Q: A nanobody facing a largely helical surface has to cover exposed aromatic and aliphatic side chains while accommodating the polar groups among them. What is the surface in this case?

A: It belongs to a helix-turn-helix transcriptional regulator from Streptomyces, possibly just one domain of it. Target and binder are modelled together, so every structure and binding outcome is a prediction, not a measurement.

Q: Here are the sequences, with the nanobody numbered sequentially along its chain.

Target: MPPVRTSNNRTLRDIAGEAREVIERGVEDPDISPVLIARTLGISVRTLHRSFSTTGESVMALVRRRRLQKAHEDLVQSGDIAKVSEIAARWLFSDASHFIRNFKSIYGATPAAYLRSLKNTRDS

Starting nanobody: QVQLQESGGGLVQAGDSLRLSCAASGRNLNAYFIGWFRQAPGKEREFVAGINLLVDITHYADFVKGRFTISRDNVKNTVYLQMNSLKPEDTAVYYCAAVRIGYDFGSPSGYAYWGQGTQVTVSS

Folding the sequences together gives this model.
Amino acid sequence: MPPVRTSNNRTLRDIAGEAREVIERGVEDPDISPVLIARTLGISVRTLHRSFSTTGESVMALVRRRRLQKAHEDLVQSGDIAKVSEIAARWLFSDASHFIRNFKSIYGATPAAYLRSLKNTRDS
Amino acid sequence: QVQLQESGGGLVQAGDSLRLSCAASGRNLNAYFIGWFRQAPGKEREFVAGINLLVDITHYADFVKGRFTISRDNVKNTVYLQMNSLKPEDTAVYYCAAVRIGYDFGSPSGYAYWGQGTQVTVSS
């Protein structure tokens, strides 16, 4: 029986939106989990998963995507391929190879190729 | 805020080529991925091809099989879809759409801005 119970007009869409805010604030927290997010929102883990059932990605898939987006921001800002391992570690990817595969899946190129393309389009 | 306007659709015979245009206007366009989707009668919209406007990296659906090429004119802020070797099964309304870079570019549900669509009809 959950220790916190709050009854109100919250829809599953409202809950998903609240969860996204919790994830954004906790994106650097290595302990973020469905249990922690649900507890923060005063709901069950089951309700949390149900709020994401129609979104096309799980709660933890969203956490990983937000981390990847933050890593992308750091990479673009630095412009320095030598920072890839450091950036991957900051955003809690298990190793550089895992980071590179995930980055390529979303952004279409390895971090090195991406930075080369960025330099070419800026043409400064 | 981004506005998108498609053009270039029409009626062609199998084996022919068409070039679709997506004229984009708005603020900070280089923060966006421009995707082409198509929708045949009775089917859901499906991703065709897209381009990351920050770095010009391109993506193609598997069914394209090298027949379509996406490109852009940086001066005109226009994205082109060159469609070669057209088949009757390519008949659809084609839409261009914009989503922030780093989001799932293959899912139409995440795209915030859509053009009105342009009809492509390929007769046998």
């Amino acid at each position: 029986m959950p220790p916190v119970r709050t009854s109100n007009n919250r829809t599953l869409r409202d809950i998903a939106g609240e969860a996204r805010e919790v994830i954004e604030r906790g994106v650097e927290d290595p302990d973020i989990s469905p249990v922690l997010i649900a507890r923060t929102l005063g709901i069950s883990v089951r309700t949390l998963h149900r709020s994401f059932s129609t979104t096309g990605e799980s709660v933890m898939a969203l956490v990983r995507r937000r981390r990847l987006q933050k890593a992308h921001e750091d990479l673009v800002q630095s412009g320095d391929i030598a920072k890839v391992s450091e950036i991957a570690a900051r955003w809690l990817f298990s190793d550089a190879s895992h980071f590179i595969r995930n980055f390529k899946s979303i952004y279409g190129a390895t971090p090195a190729a991406y930075l080369r393309s960025l330099k070419n389009t800026r043409d400064s | 805020q981004v506005q998108l306007q498609e053009s270039g659709g029409g009626l062609v015979q199998a084996g022919d080529s068409l070039r679709l245009s997506c004229a984009a206007s708005g603020r900070n366009l280089n923060a966006y991925f421009i995707g082409w989707f198509r929708q045949a009668p009775g089917k859901e919209r499906e991703f065709v091809a897209g381009i990351n406007l920050l770095v010009d990296i391109t993506h193609y659906a598997d069914f394209v099989k090298g027949r379509f090429t996406i490109s852009r004119d940086n001066v005109k802020n226009t994205v082109y879809l060159q469609m070669n070797s057209l088949k009757p099964e390519d008949t659809a309304v084609y839409y261009c759409a914009a989503v922030r870079i780093g989001y799932d570019f293959g899912s139409p549900s995440g795209y915030a801005y859509w053009g009105q669509g342009t009809q492509v009809t390929v007769s046998s």

How do they meet?

A: The nanobody's CDR2 loop lies against the target's helical residues Y114, S117, L118 and T121, and reaches G108 in a target loop. CDR3 meets the target's Q69 and Y107, also in helices.

Q: The first variant combines N30S and A31K in CDR1 with S107K in CDR3. What happens?

A: None of the original residues touches the target consistently. The set is predicted to be beneficial and becomes the best design so far, on which the next variant is built. S30 and K31 make no lasting contact, and K107 only grazes the target's G56. That does little to explain the gain, and no single mutation can take the credit.

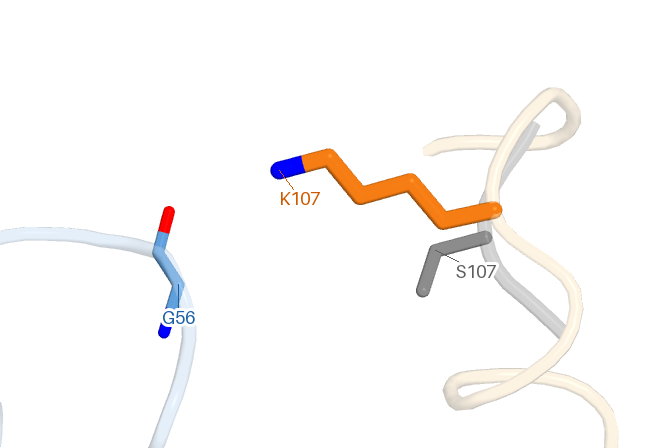
S107K near the target's G56, with the old side chain gray, the new one orange and target residues blue. Dashes in these pictures mark polar contacts in a single prediction; only those that persist from model to model count as bonds in the text.

Q: What about L54I and I57R in CDR2, with F105N in CDR3?

A: L54 rests against the target's V76 and L118, I57 against its G108, Y114 and S117, and F105 brushes its S105 and I106. This variant is predicted to bind far more weakly and is dropped. The model cannot place it reliably. Trading two hydrophobic side chains for charged or polar ones may cost packing, but the three effects cannot be separated.

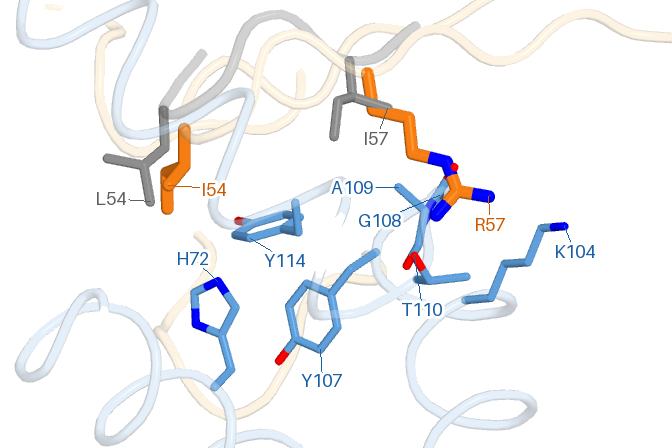
I57R and L54I laid onto the earlier pose, near target residues including Y107, G108 and Y114.

Q: And V55T?

A: V55 nestles against the target's Y114, S117 and L118. The mutation is predicted to be beneficial and is carried forward. T55 keeps those partners, although the binder's I57 loses touch with the target's G108. Threonine has nearly valine's shape with a hydroxyl replacing one methyl, which plausibly suits a partly polar patch.

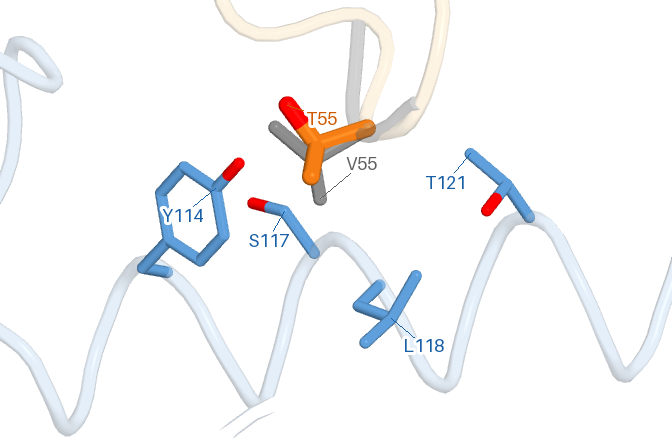
V55T with the target's Y114, S117, L118 and T121.

Q: How do G102S and Y103W fare in CDR3?

A: The backbone of G102 hydrogen-bonds to the target's Q69, and Y103 leans on its R65. The pair is predicted to be strongly deleterious and is discarded. No dependable binding arrangement emerges. Both mutations add bulk, so either could crowd the loop against the target.

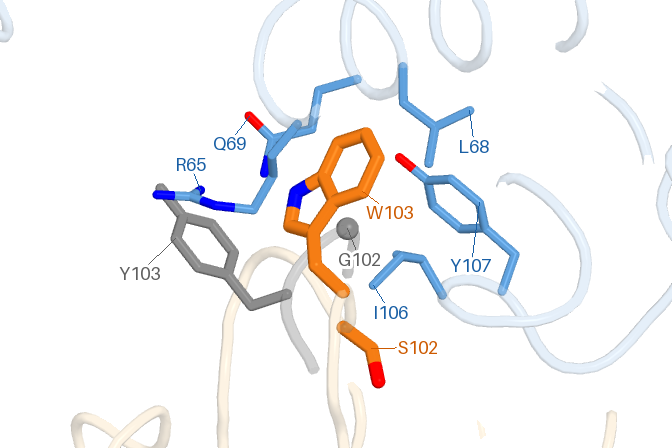
Y103W and G102S laid onto the earlier pose, near the target's R65, Q69, I106 and Y107.

Q: What does L54H do?

A: In the best design so far, L54 touches the target's L118 and its backbone hydrogen-bonds to the target's T121. The variant is predicted to bind more weakly, so leucine stays. H54 still meets L118 but lacks the hydrogen bond, while the binder's D104 gains contact with the target's I106. A polar ring is probably a poorer partner for L118 than an aliphatic chain.

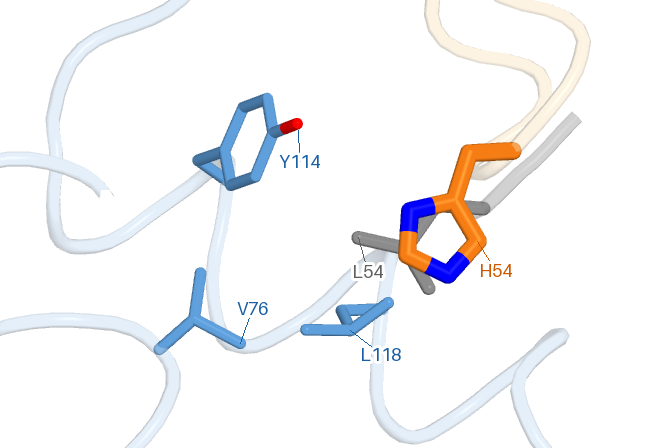
L54H with the target's V76, Y114 and L118.

Q: And T55Y?

A: T55 sits against the target's Y114, S117 and L118. Tyrosine is predicted to be strongly deleterious and is not kept. The complex has no convincing pose, which suggests that a space fitting valine or threonine cannot hold a large ring.

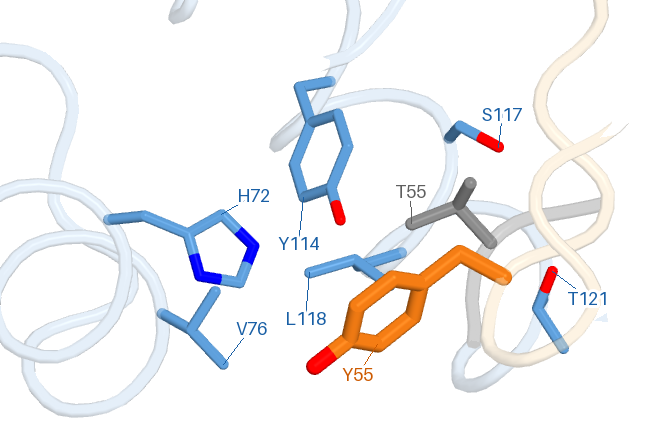
T55Y among target residues including Y114, S117, L118 and T121.

Q: What comes of G110N in CDR3?

A: G110 has no stable contact with the target. The variant is predicted to bind more tightly and becomes the best design so far. N110 has no stable contact either, so the interface does not explain the result.

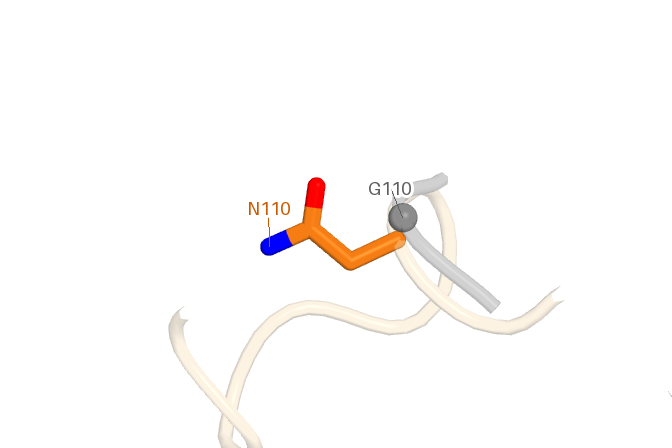
G110N, with no target residue close enough to draw.

Q: How about D56G with G102S?

A: D56, in CDR2, lightly touches the target's T121, and G102 makes its backbone bond to the target's Q69. Together the mutations are predicted to be strongly deleterious and are set aside. The binder's placement becomes uncertain. G102S also appears in an earlier variant with that outcome, making it a suspect, though removing the aspartate may contribute.

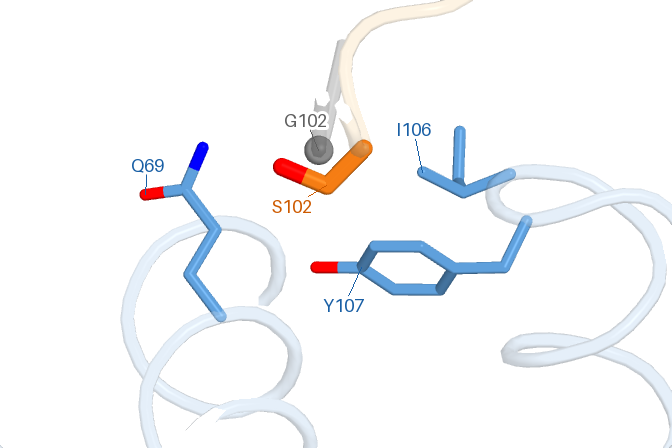
G102S laid onto the earlier pose, with the target's Q69, I106 and Y107.

Q: What does the reversion T55V give?

A: T55 contacts the target's Y114, S117 and L118, and in this model its backbone also hydrogen-bonds to the target's T121. Valine is predicted to bind more weakly, so threonine remains. V55 keeps the packing but loses the bond. The hydroxyl may help settle the loop, although that bond is not present in every model with threonine.

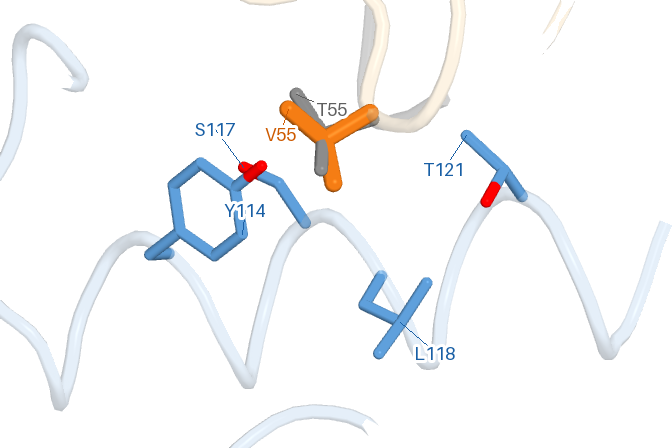
T55V with the target's Y114, S117, L118 and T121.

Q: And G102I with Y103L?

A: G102 bonds to the target's Q69, while Y103 lies along the target's R65 and now also hydrogen-bonds to it. This variant is predicted to bind far more weakly and is not retained. It finds no trustworthy pose. A branched side chain may obstruct the backbone's approach, and leucine offers arginine no aromatic face; either could matter.

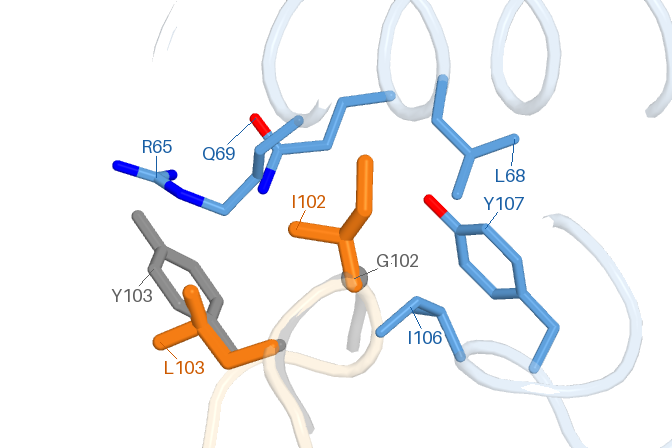
G102I and Y103L laid onto the earlier pose, near the target's R65, Q69, I106 and Y107.

Q: What happens with N52M, T55W and Y103W?

A: N52, in CDR2, hydrogen-bonds to the target's Y114. T55 meets the target's Y114, S117, L118 and T121, and Y103 its R65. The combination is predicted to be strongly deleterious and is dropped. No reliable complex is modelled. Tryptophan may overfill position 55, as tyrosine seems to, but methionine also lacks asparagine's amide, and the cause is not isolated.

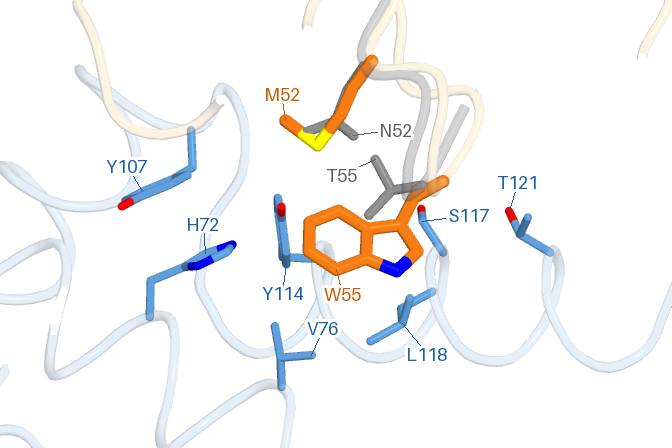
T55W and N52M laid onto the earlier pose, near target residues including Y114, S117 and L118.

Q: And Y103F?

A: Y103 both rests on the target's R65 and hydrogen-bonds to it. The mutation is predicted to be neutral, and the best design so far keeps tyrosine. F103 preserves the packing without the bond, suggesting that the ring's contact with arginine matters more than the hydroxyl.

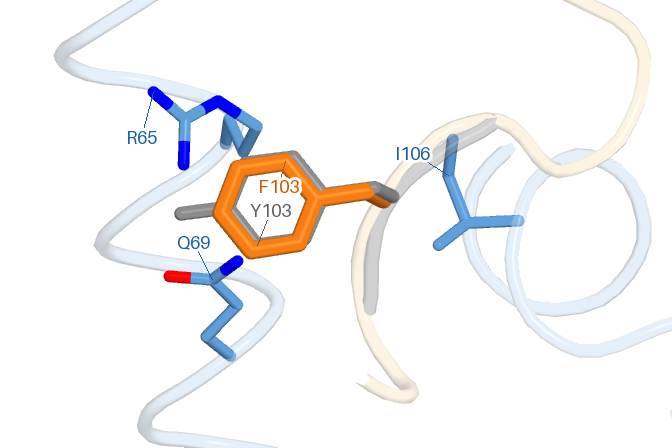
Y103F with the target's R65, Q69 and I106.

Q: What do G106L and P108I do in CDR3?

A: Neither the binder's G106 nor its P108 stays in contact with the target. The pair is predicted to be beneficial and both are carried forward. The new residues make no persistent contact either. Replacing glycine and proline could alter the loop's preferred shape, but the contacts offer no explanation.

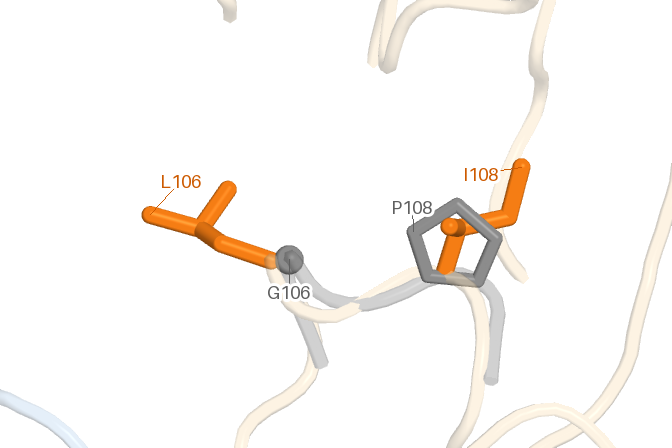
G106L and P108I, with no target residue close enough to draw.

Q: How does G102Y fare?

A: G102 supplies the backbone hydrogen bond to the target's Q69. The variant is predicted to bind far more weakly, and glycine stays. The model gives no credible pose, and here the mutation acts alone. Together with the serine and isoleucine variants, this suggests that the position needs glycine's small size or its backbone freedom.

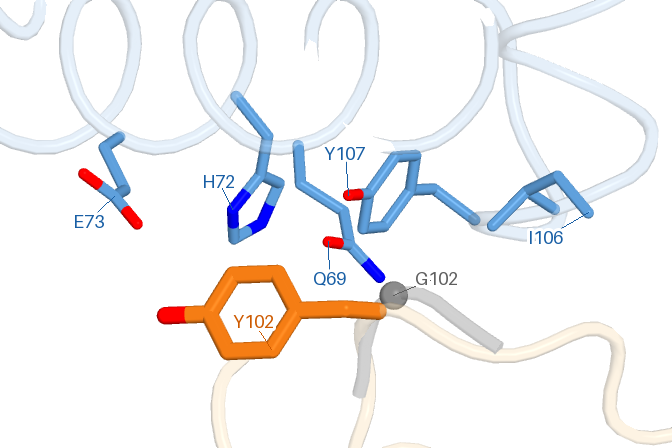
G102Y laid onto the earlier pose, near target residues including Q69, H72 and Y107.

Q: And L54R?

A: L54 touches the target's L118 and bonds through its backbone to the target's T121. Arginine is predicted to be deleterious and is not adopted. R54 retains both contacts and the binder's I57 gains the target's G108 and A109, but the binder's N52 loses its bond to the target's Y114. As with histidine, a polar side chain may suit this hydrophobic spot less well.

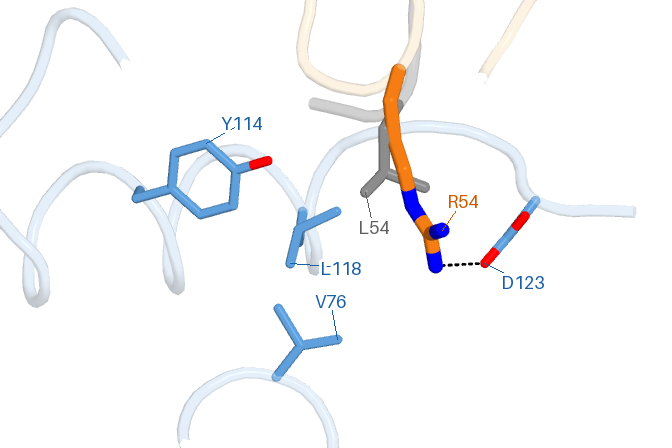
L54R with the target's V76, Y114, L118 and D123.

Q: What about I57N?

A: I57 lies against the target's Y114 and S117. The variant is predicted to bind more weakly, so isoleucine is kept. N57 hydrogen-bonds to S117 but gives up the packing. The new bond apparently does not repay the lost hydrophobic cover on the tyrosine.

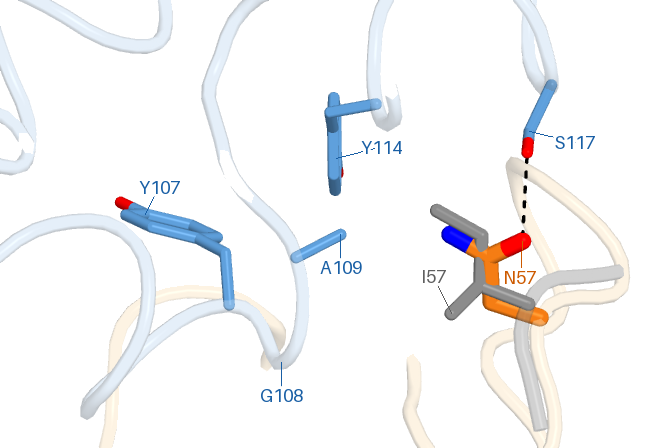
I57N with target residues including G108, Y114 and S117.

Q: Which design is best overall?

A: The one carrying N30S, A31K, V55T, G106L, S107K, P108I and G110N. It is predicted to bind far more tightly than the starting nanobody, with a confidently modelled interface.

Final nanobody: QVQLQESGGGLVQAGDSLRLSCAASGRNLSKYFIGWFRQAPGKEREFVAGINLLTDITHYADFVKGRFTISRDNVKNTVYLQMNSLKPEDTAVYYCAAVRIGYDFLKISNYAYWGQGTQVTVSS

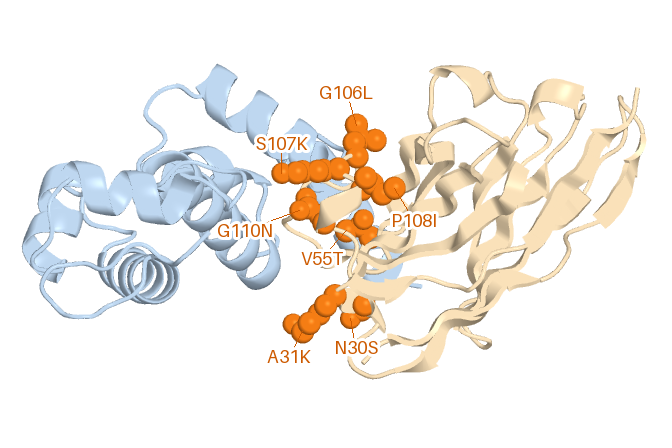
The final complex, with the target pale blue, the binder pale orange and side chains that differ from the start as orange spheres.

Q: What does this target want from a binder?

A: In CDR2, the predictions favor hydrophobic L54 against the target's L118, hydrophobic I57 against its Y114, and compact T55, with its hydroxyl, against its Y114, S117 and L118. The binder's N52 bonds to the target's Y114 and D56 touches its T121, though neither is varied alone.

In CDR3, they favor glycine at 102, bonding to the target's Q69, and tyrosine or phenylalanine at 103, against its R65. The binder's I101, D104 and F105 add packing across the target's I106, Y107 and G108. Mutations outside the direct contacts can also help, for reasons that remain unclear.

The predictions argue against large rings at binder position 55, polar or charged replacements at 54 and 57, and adding a side chain at 102.